The target is the bacterial ribonuclease VapC.

Target sequence: MKLQKIVVDTSVIVKWLVTDNELYVNKAQQLLKDAIKGKITLLAPSLARYELGNSIVKRKMELPFAFDALATSYKAPVNFINETEDLALLTYRIAHEYGITYYDASFIALAREEGDVLITDNPKHQAKIKEVKVVALKDY

Starting minibinder sequence: MKRRKAELAAIIAEVLKEVAKLLKNEYIEFVIRRPGNVFWVYDEDDDIIYVWLFGRLYEYDIRRRRLRRR

Co-folded model of the target and the binder:
Amino acid sequence: MKLQKIVVDTSVIVKWLVTDNELYVNKAQQLLKDAIKGKITLLAPSLARYELGNSIVKRKMELPFAFDALATSYKAPVNFINETEDLALLTYRIAHEYGITYYDASFIALAREEGDVLITDNPKHQAKIKEVKVVALKDY
Amino acid sequence: MKRRKAELAAIIAEVLKEVAKLLKNEYIEFVIRRPGNVFWVYDEDDDIIYVWLFGRLYEYDIRRRRLRRR
């Protein structure tokens, strides 16, 4: 049986790293458990590392907790995928067509080209995009 | 066998104390004093806790009382 490849956006990854008032933490934990046990493969564009860093900055986390979260993000069972020229062109096409940022489009492009589905905590914008199956974290 | 949340919290606090002895990080004592901010996952099938701390993954086999760094 072929392993399902799931692209997770930064909102999902954050739920593993911070303990503030986040919803659907149990669903995020199930994704991680399934990845640890080899039932699924988790992917994200390498851009997600910068979004994680910025999310930690915006939360104004005390330095020890911020350093723990950042170091842990490097050991989470997520394959961070570098952009290729082909992926960049697809990313731009999606951003242009749907009027979204290049950054948001990068997750969608990766899911189309390398993954089977995109999982996000907030699918409002992504639910309209026909190129990829988008699943809300709460529905995992 | 499914464990209660309070039991898991107590086990995690003890695991963090043991991990702290293995890690030489200037922030470790600050972080483990608030263990609710530490990321962990409980695998009820195998009765194992996975704990991430400062980029290290630790696997604690509850029944065997065995800590292992992954």

All structures and effects on binding described here are computed, so they are plausible estimates rather than measurements.

Round 1. The binder's loop residue Asn37 hydrogen-bonds to the target's Thr19 and touches Phe65. What does N37R do to the starting design?

Result: Predicted binding is improved, and this variant becomes the reference, the design that later replacements build on. Arg37 gives up the hydrogen bond but touches the target's Asp20 and Phe65. Its length and positive charge may suit this acidic neighbor, though contacts also shift elsewhere.

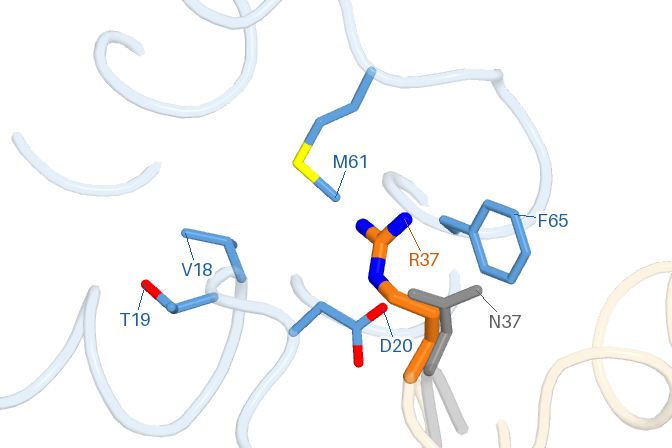
N37R near the target's Thr19, Asp20 and Phe65, with the old side chain gray, the new one orange and target residues blue. Throughout, dashed lines are the polar contacts of just the one model drawn; the discussion ignores those that don't recur across predictions.

Round 2. In the binder's second helix, Phe30 rests against the target's Glu62, Pro64 and Phe65. How does F30Y compare?

Result: It comes out behind in the prediction, so Phe30 stays. Tyrosine keeps all three neighbors and hydrogen-bonds to Glu62, but the binder's Phe39 and Val41 lose contact with the target's Leu17 and Ile36, respectively. The new bond may not repay that lost packing.

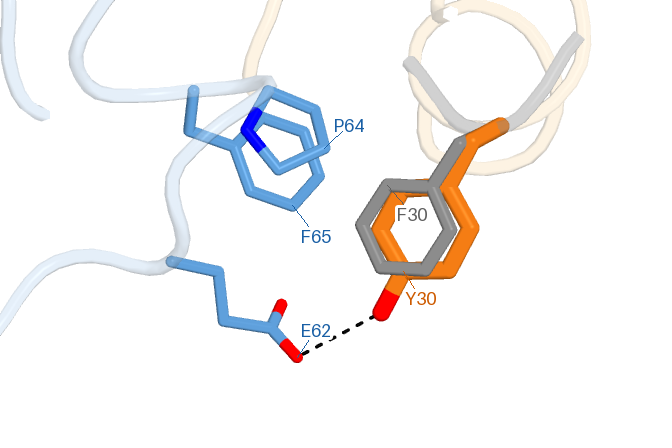
F30Y beside the target's Glu62, Pro64 and Phe65.

Round 3. Tyr50, on the binder's second strand, lies against the target's Ile36. What follows from Y50L?

Result: The predicted loss is large, and Tyr50 is retained. The variant cannot be placed reliably on the target. The broad ring may cover Ile36 or support the binder's sheet better than an aliphatic side chain does.

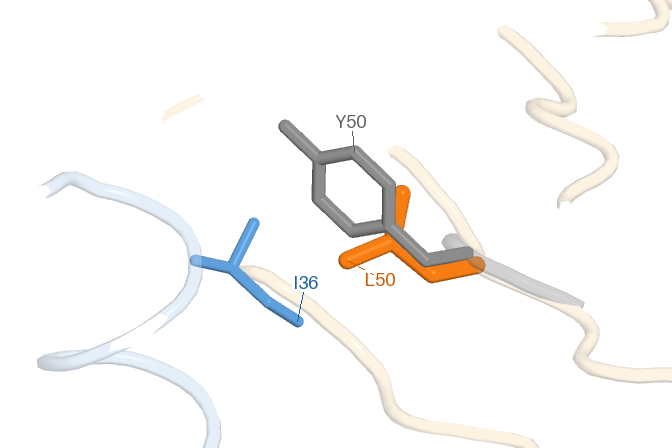
Y50L near the target's Ile36, with the variant overlaid on the reference pose.

Round 4. The binder's Ala6, in the first helix, has no steady target contact, while Phe30 meets Glu62, Pro64 and Phe65. What happens with A6E and F30E together?

Result: The pair is expected to enhance affinity and joins the reference. Glu6 makes no lasting contact, Glu30 touches only Pro64, and the binder's Phe39 now reaches the target's Ala76 and Pro77. A ring at position 30 seems dispensable, but neither replacement can be credited alone.

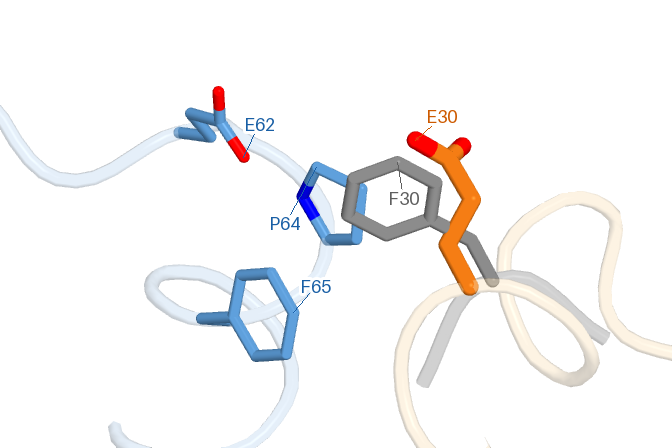
F30E beside the target's Glu62, Pro64 and Phe65.

Round 5. Trp52, on the binder's second strand, contacts the target's Ile36, Thr72, Lys75 and Pro77 and hydrogen-bonds to the Lys75 backbone. How does W52F fare?

Result: Predicted binding is reduced, and the reference keeps Trp52. Phenylalanine lacks the ring NH for that bond and misses Pro77, while the binder's Phe39 loses Thr72, Ala76 and Pro77. With these neighbors, the smaller ring may leave the patch loosely filled.

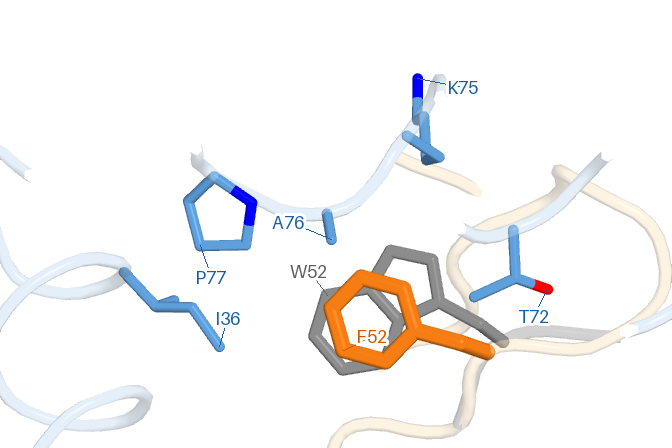
W52F among the target's Ile36, Thr72, Lys75, Ala76 and Pro77.

Round 6. The binder's loop residue Phe39 touches the target's Trp16, Leu17, Leu32, Thr72, Ala76 and Pro77. What is the effect of F39L?

Result: This is a predicted gain, and it carries forward. Leu39 keeps all but Ala76 and Pro77. The binder's Trp40 gains a backbone hydrogen bond to the target's Asn21, while Tyr42 loses one to Gln29. Leucine may fit this hydrophobic site more comfortably despite touching less of it.

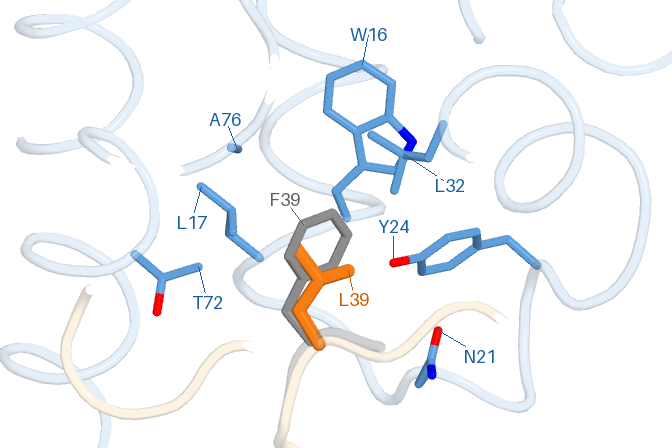
F39L with target residues including Trp16, Leu17, Leu32 and Thr72.

Round 7. Glu18, in the binder's first helix, has no regular partner on the target. Does reversing its charge with E18R matter?

Result: Predicted binding is essentially unchanged, and Glu18 remains. Arginine finds no partner either, presumably because this position is too far from the target.

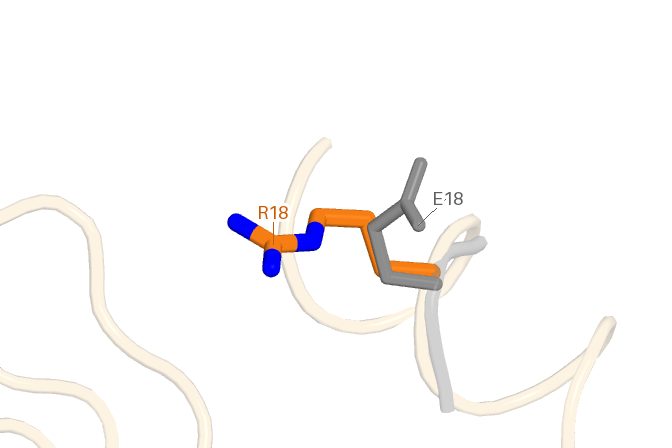
E18R, with no target residue close enough to be drawn.

Round 8. The binder's Glu30 touches the target's Pro64 and sits near the like-charged Glu62, while Arg37 leans on Phe65. What comes of E30W with R37F?

Result: The prediction is about level, so the reference stands. Trp30 touches Pro64 without the charge repulsion, and Phe37 spreads over the target's Val18, Thr19, Asp20 and Phe65. The binder's Trp40 loses its hold on Asn21, so benefits and costs may cancel.

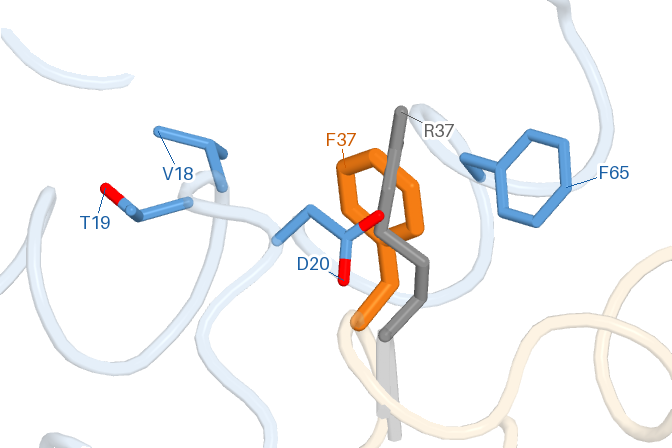
R37F beside the target's Val18, Thr19, Asp20 and Phe65.

Round 9. The binder's loop residue Arg34 touches the target's Phe65. Trp52 now contacts Ile36, Thr72, Lys75 and Ala76, with its hydrogen bond to the Lys75 backbone. How do R34E and W52F do together?

Result: They come out ahead in the prediction, and both enter the reference. Glu34 stays against Phe65, and Phe52 loses the hydrogen bond but adds Pro77. The binder's Arg37 forms a salt bridge with the target's Glu62, perhaps helped by the removal of a nearby positive charge.

W52F alone was a predicted loss in round 5. Either R34E outweighs its cost or having leucine at position 39 changes its fit, and these rounds cannot separate the two.

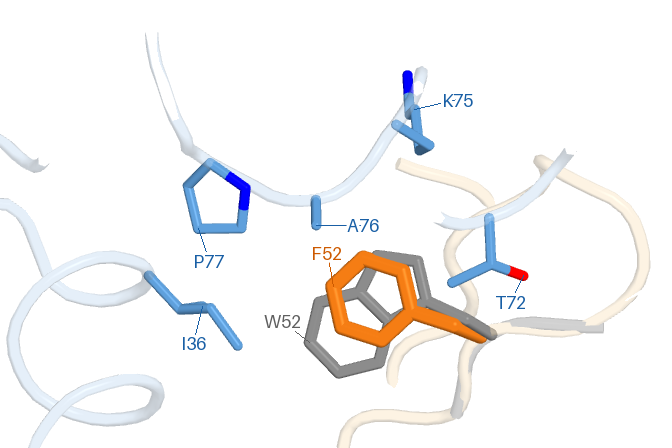
W52F with the target's Ile36, Thr72, Lys75, Ala76 and Pro77.

Round 10. Lys5, in the binder's first helix, touches the target's Tyr24, and Tyr50 covers Ile36. What do K5W and Y50V yield?

Result: The combination is expected to reduce affinity and is dropped. Both new residues keep their partners, but the binder's Asp43 no longer touches the target's Lys33. Losing the ring at position 50 would fit round 3 as a cause, though Trp5 could also contribute.

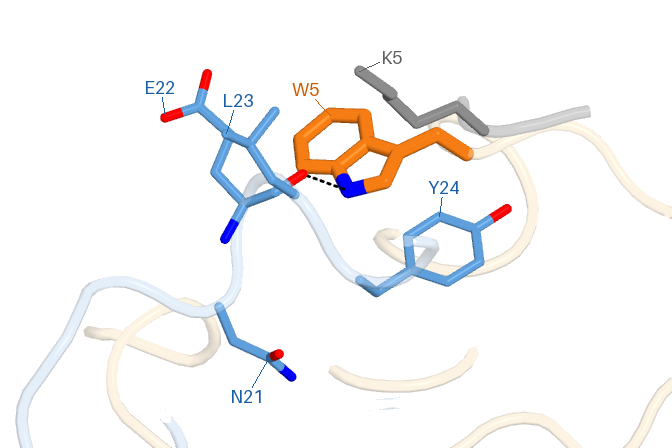
K5W near the target's Asn21, Glu22, Leu23 and Tyr24.

Round 11. Val41, on the binder's first strand, sits against the target's Leu32, Lys33 and Ile36. Where does V41M leave the design?

Result: There is no clear predicted change, and Val41 stays. Methionine trades Ile36 for Gln29, while other contacts come and go. The site seems to accommodate either hydrophobic side chain.

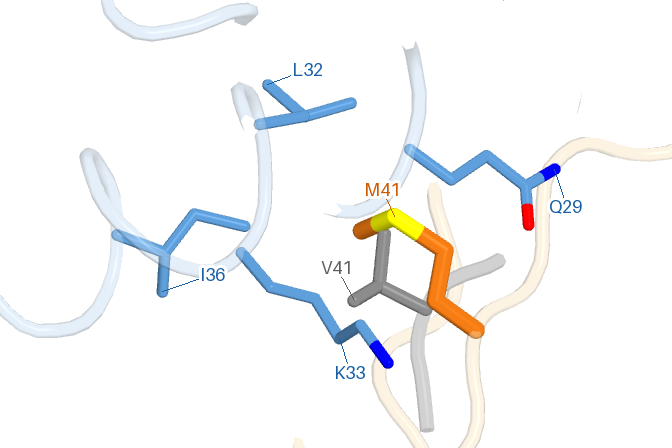
V41M beside the target's Gln29, Leu32, Lys33 and Ile36.

Round 12. Gly55, in a binder loop, only grazes the target's Ala71, Thr72 and Lys75. What happens when G55L adds a side chain?

Result: Predicted binding is sharply reduced, so glycine is kept. Leu55 contacts only Ala71, and the binder's Lys5 loses the target's Tyr24. The loop may need a backbone shape that favors glycine, or there may be too little room for bulk.

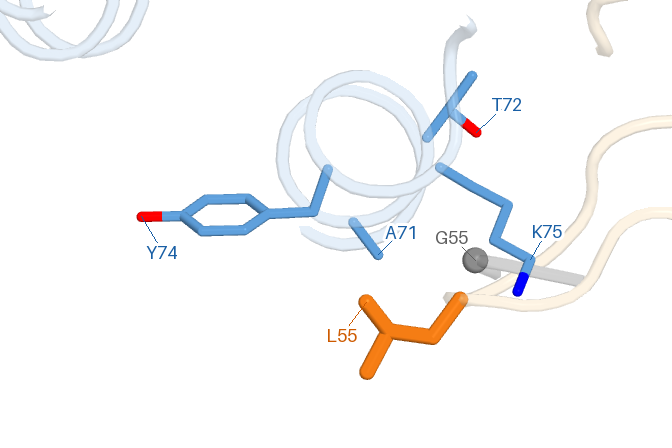
G55L near the target's Ala71, Thr72, Tyr74 and Lys75.

Round 13. Tyr27, in the binder's second helix, lies against the target's Pro64 and Phe67, while Gly55 skims Ala71, Thr72 and Lys75. How does Y27V with G55I compare?

Result: It falls far behind in the prediction and is discarded. No trustworthy binding arrangement emerges. Given round 12, bulk at position 55 could suffice to explain this, so the cost of removing the Tyr27 ring remains uncertain.

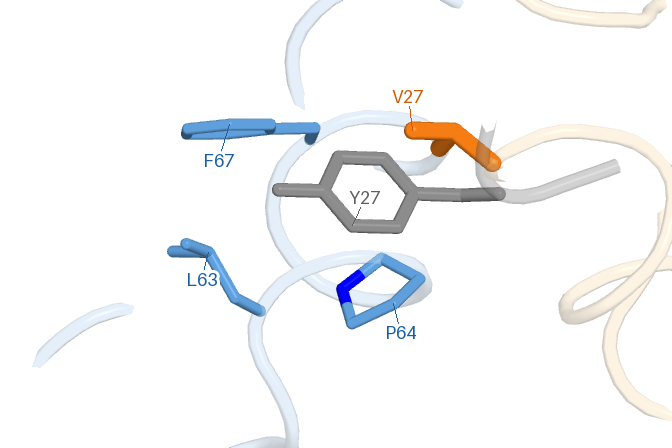
Y27V beside the target's Leu63, Pro64 and Phe67.

Round 14. Leu57, on the binder's third strand, touches the target's Lys75. What does L57Y bring?

Result: Predicted binding is about the same, and Leu57 remains. Tyrosine also rests against Lys75, suggesting that either side chain can cover the lysine's hydrocarbon stem.

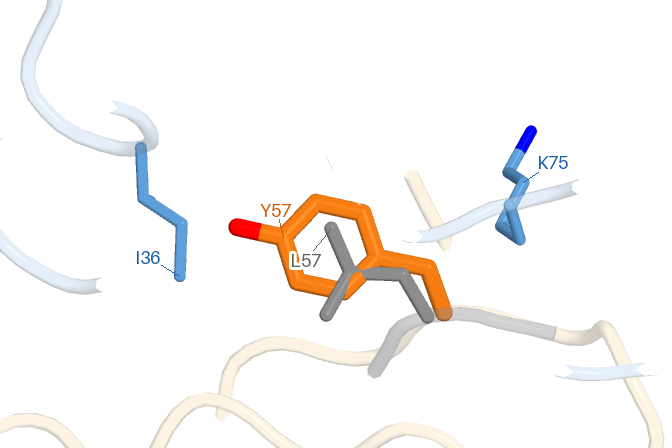
L57Y near the target's Ile36 and Lys75.

Round 15. The binder's loop residue Phe54 nestles against the target's Phe67 and Asp68, with a backbone hydrogen bond to Asp68. What is the outcome of F54H?

Result: A large predicted loss leaves Phe54 in place. Histidine preserves the backbone bond but loses the packing against both residues. Its smaller, more polar ring is probably a poor partner for Phe67.

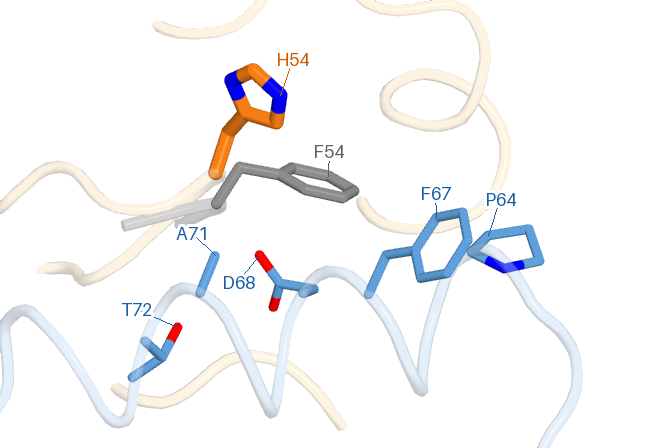
F54H with the target's Pro64, Phe67, Asp68, Ala71 and Thr72.

Round 16. The binder's Phe52 contacts the target's Ile36, Thr72, Lys75, Ala76 and Pro77. What follows from F52D?

Result: It is expected to reduce affinity greatly, and Phe52 stays. The variant's position on the target cannot be predicted with confidence. Aspartate probably leaves a gap and puts a charge on a largely nonpolar patch that either aromatic residue could cover.

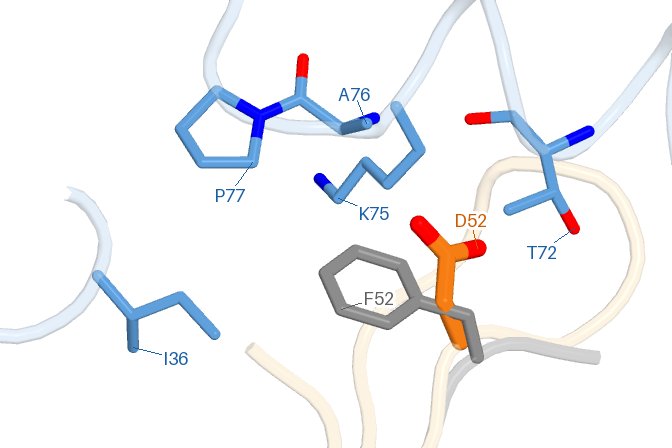
F52D, overlaid on the reference pose, near the target's Ile36, Thr72, Lys75, Ala76 and Pro77.

The best design is the reference from round 9, carrying A6E, F30E, R34E, N37R, F39L and W52F. It comes out far ahead of the start in the prediction, with a confidently modelled interface.

Final sequence: MKRRKEELAAIIAEVLKEVAKLLKNEYIEEVIREPGRVLWVYDEDDDIIYVFLFGRLYEYDIRRRRLRRR

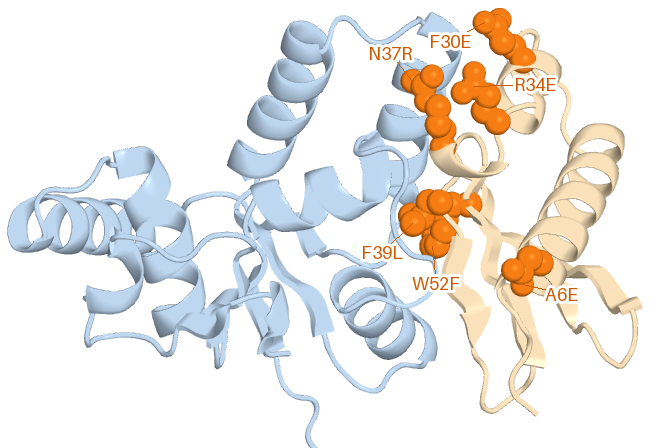
The final complex, with the target pale blue, the binder pale orange and side chains that differ from the start as orange spheres.

Against this target, the predictions favor an aromatic core on the binder: tyrosine at 50 over the target's Ile36, a ring at 52 between Ile36 and the stretch from Thr72 to Pro77, and phenylalanine at 54 against Phe67. They prefer leucine to phenylalanine at binder position 39, facing Trp16 and Leu32, and glycine at 55. Binder positions 41 and 57 accept either hydrophobic residue tried.

At the edge, they favor arginine over asparagine at binder position 37, where it ends up paired with the target's Glu62. The binder's Tyr27 and Val31 cover Pro64, and Asp43 and Asp46 pair with the target's Lys37, though none was tested alone. The glutamates at 6, 30 and 34 accompany predicted gains only within paired replacements.

The predictions argue against a smaller aliphatic residue at 50, aspartate at 52, histidine at 54 and bulk at 55. They also caution that an extra hydrogen bond or a larger contact patch need not improve a design.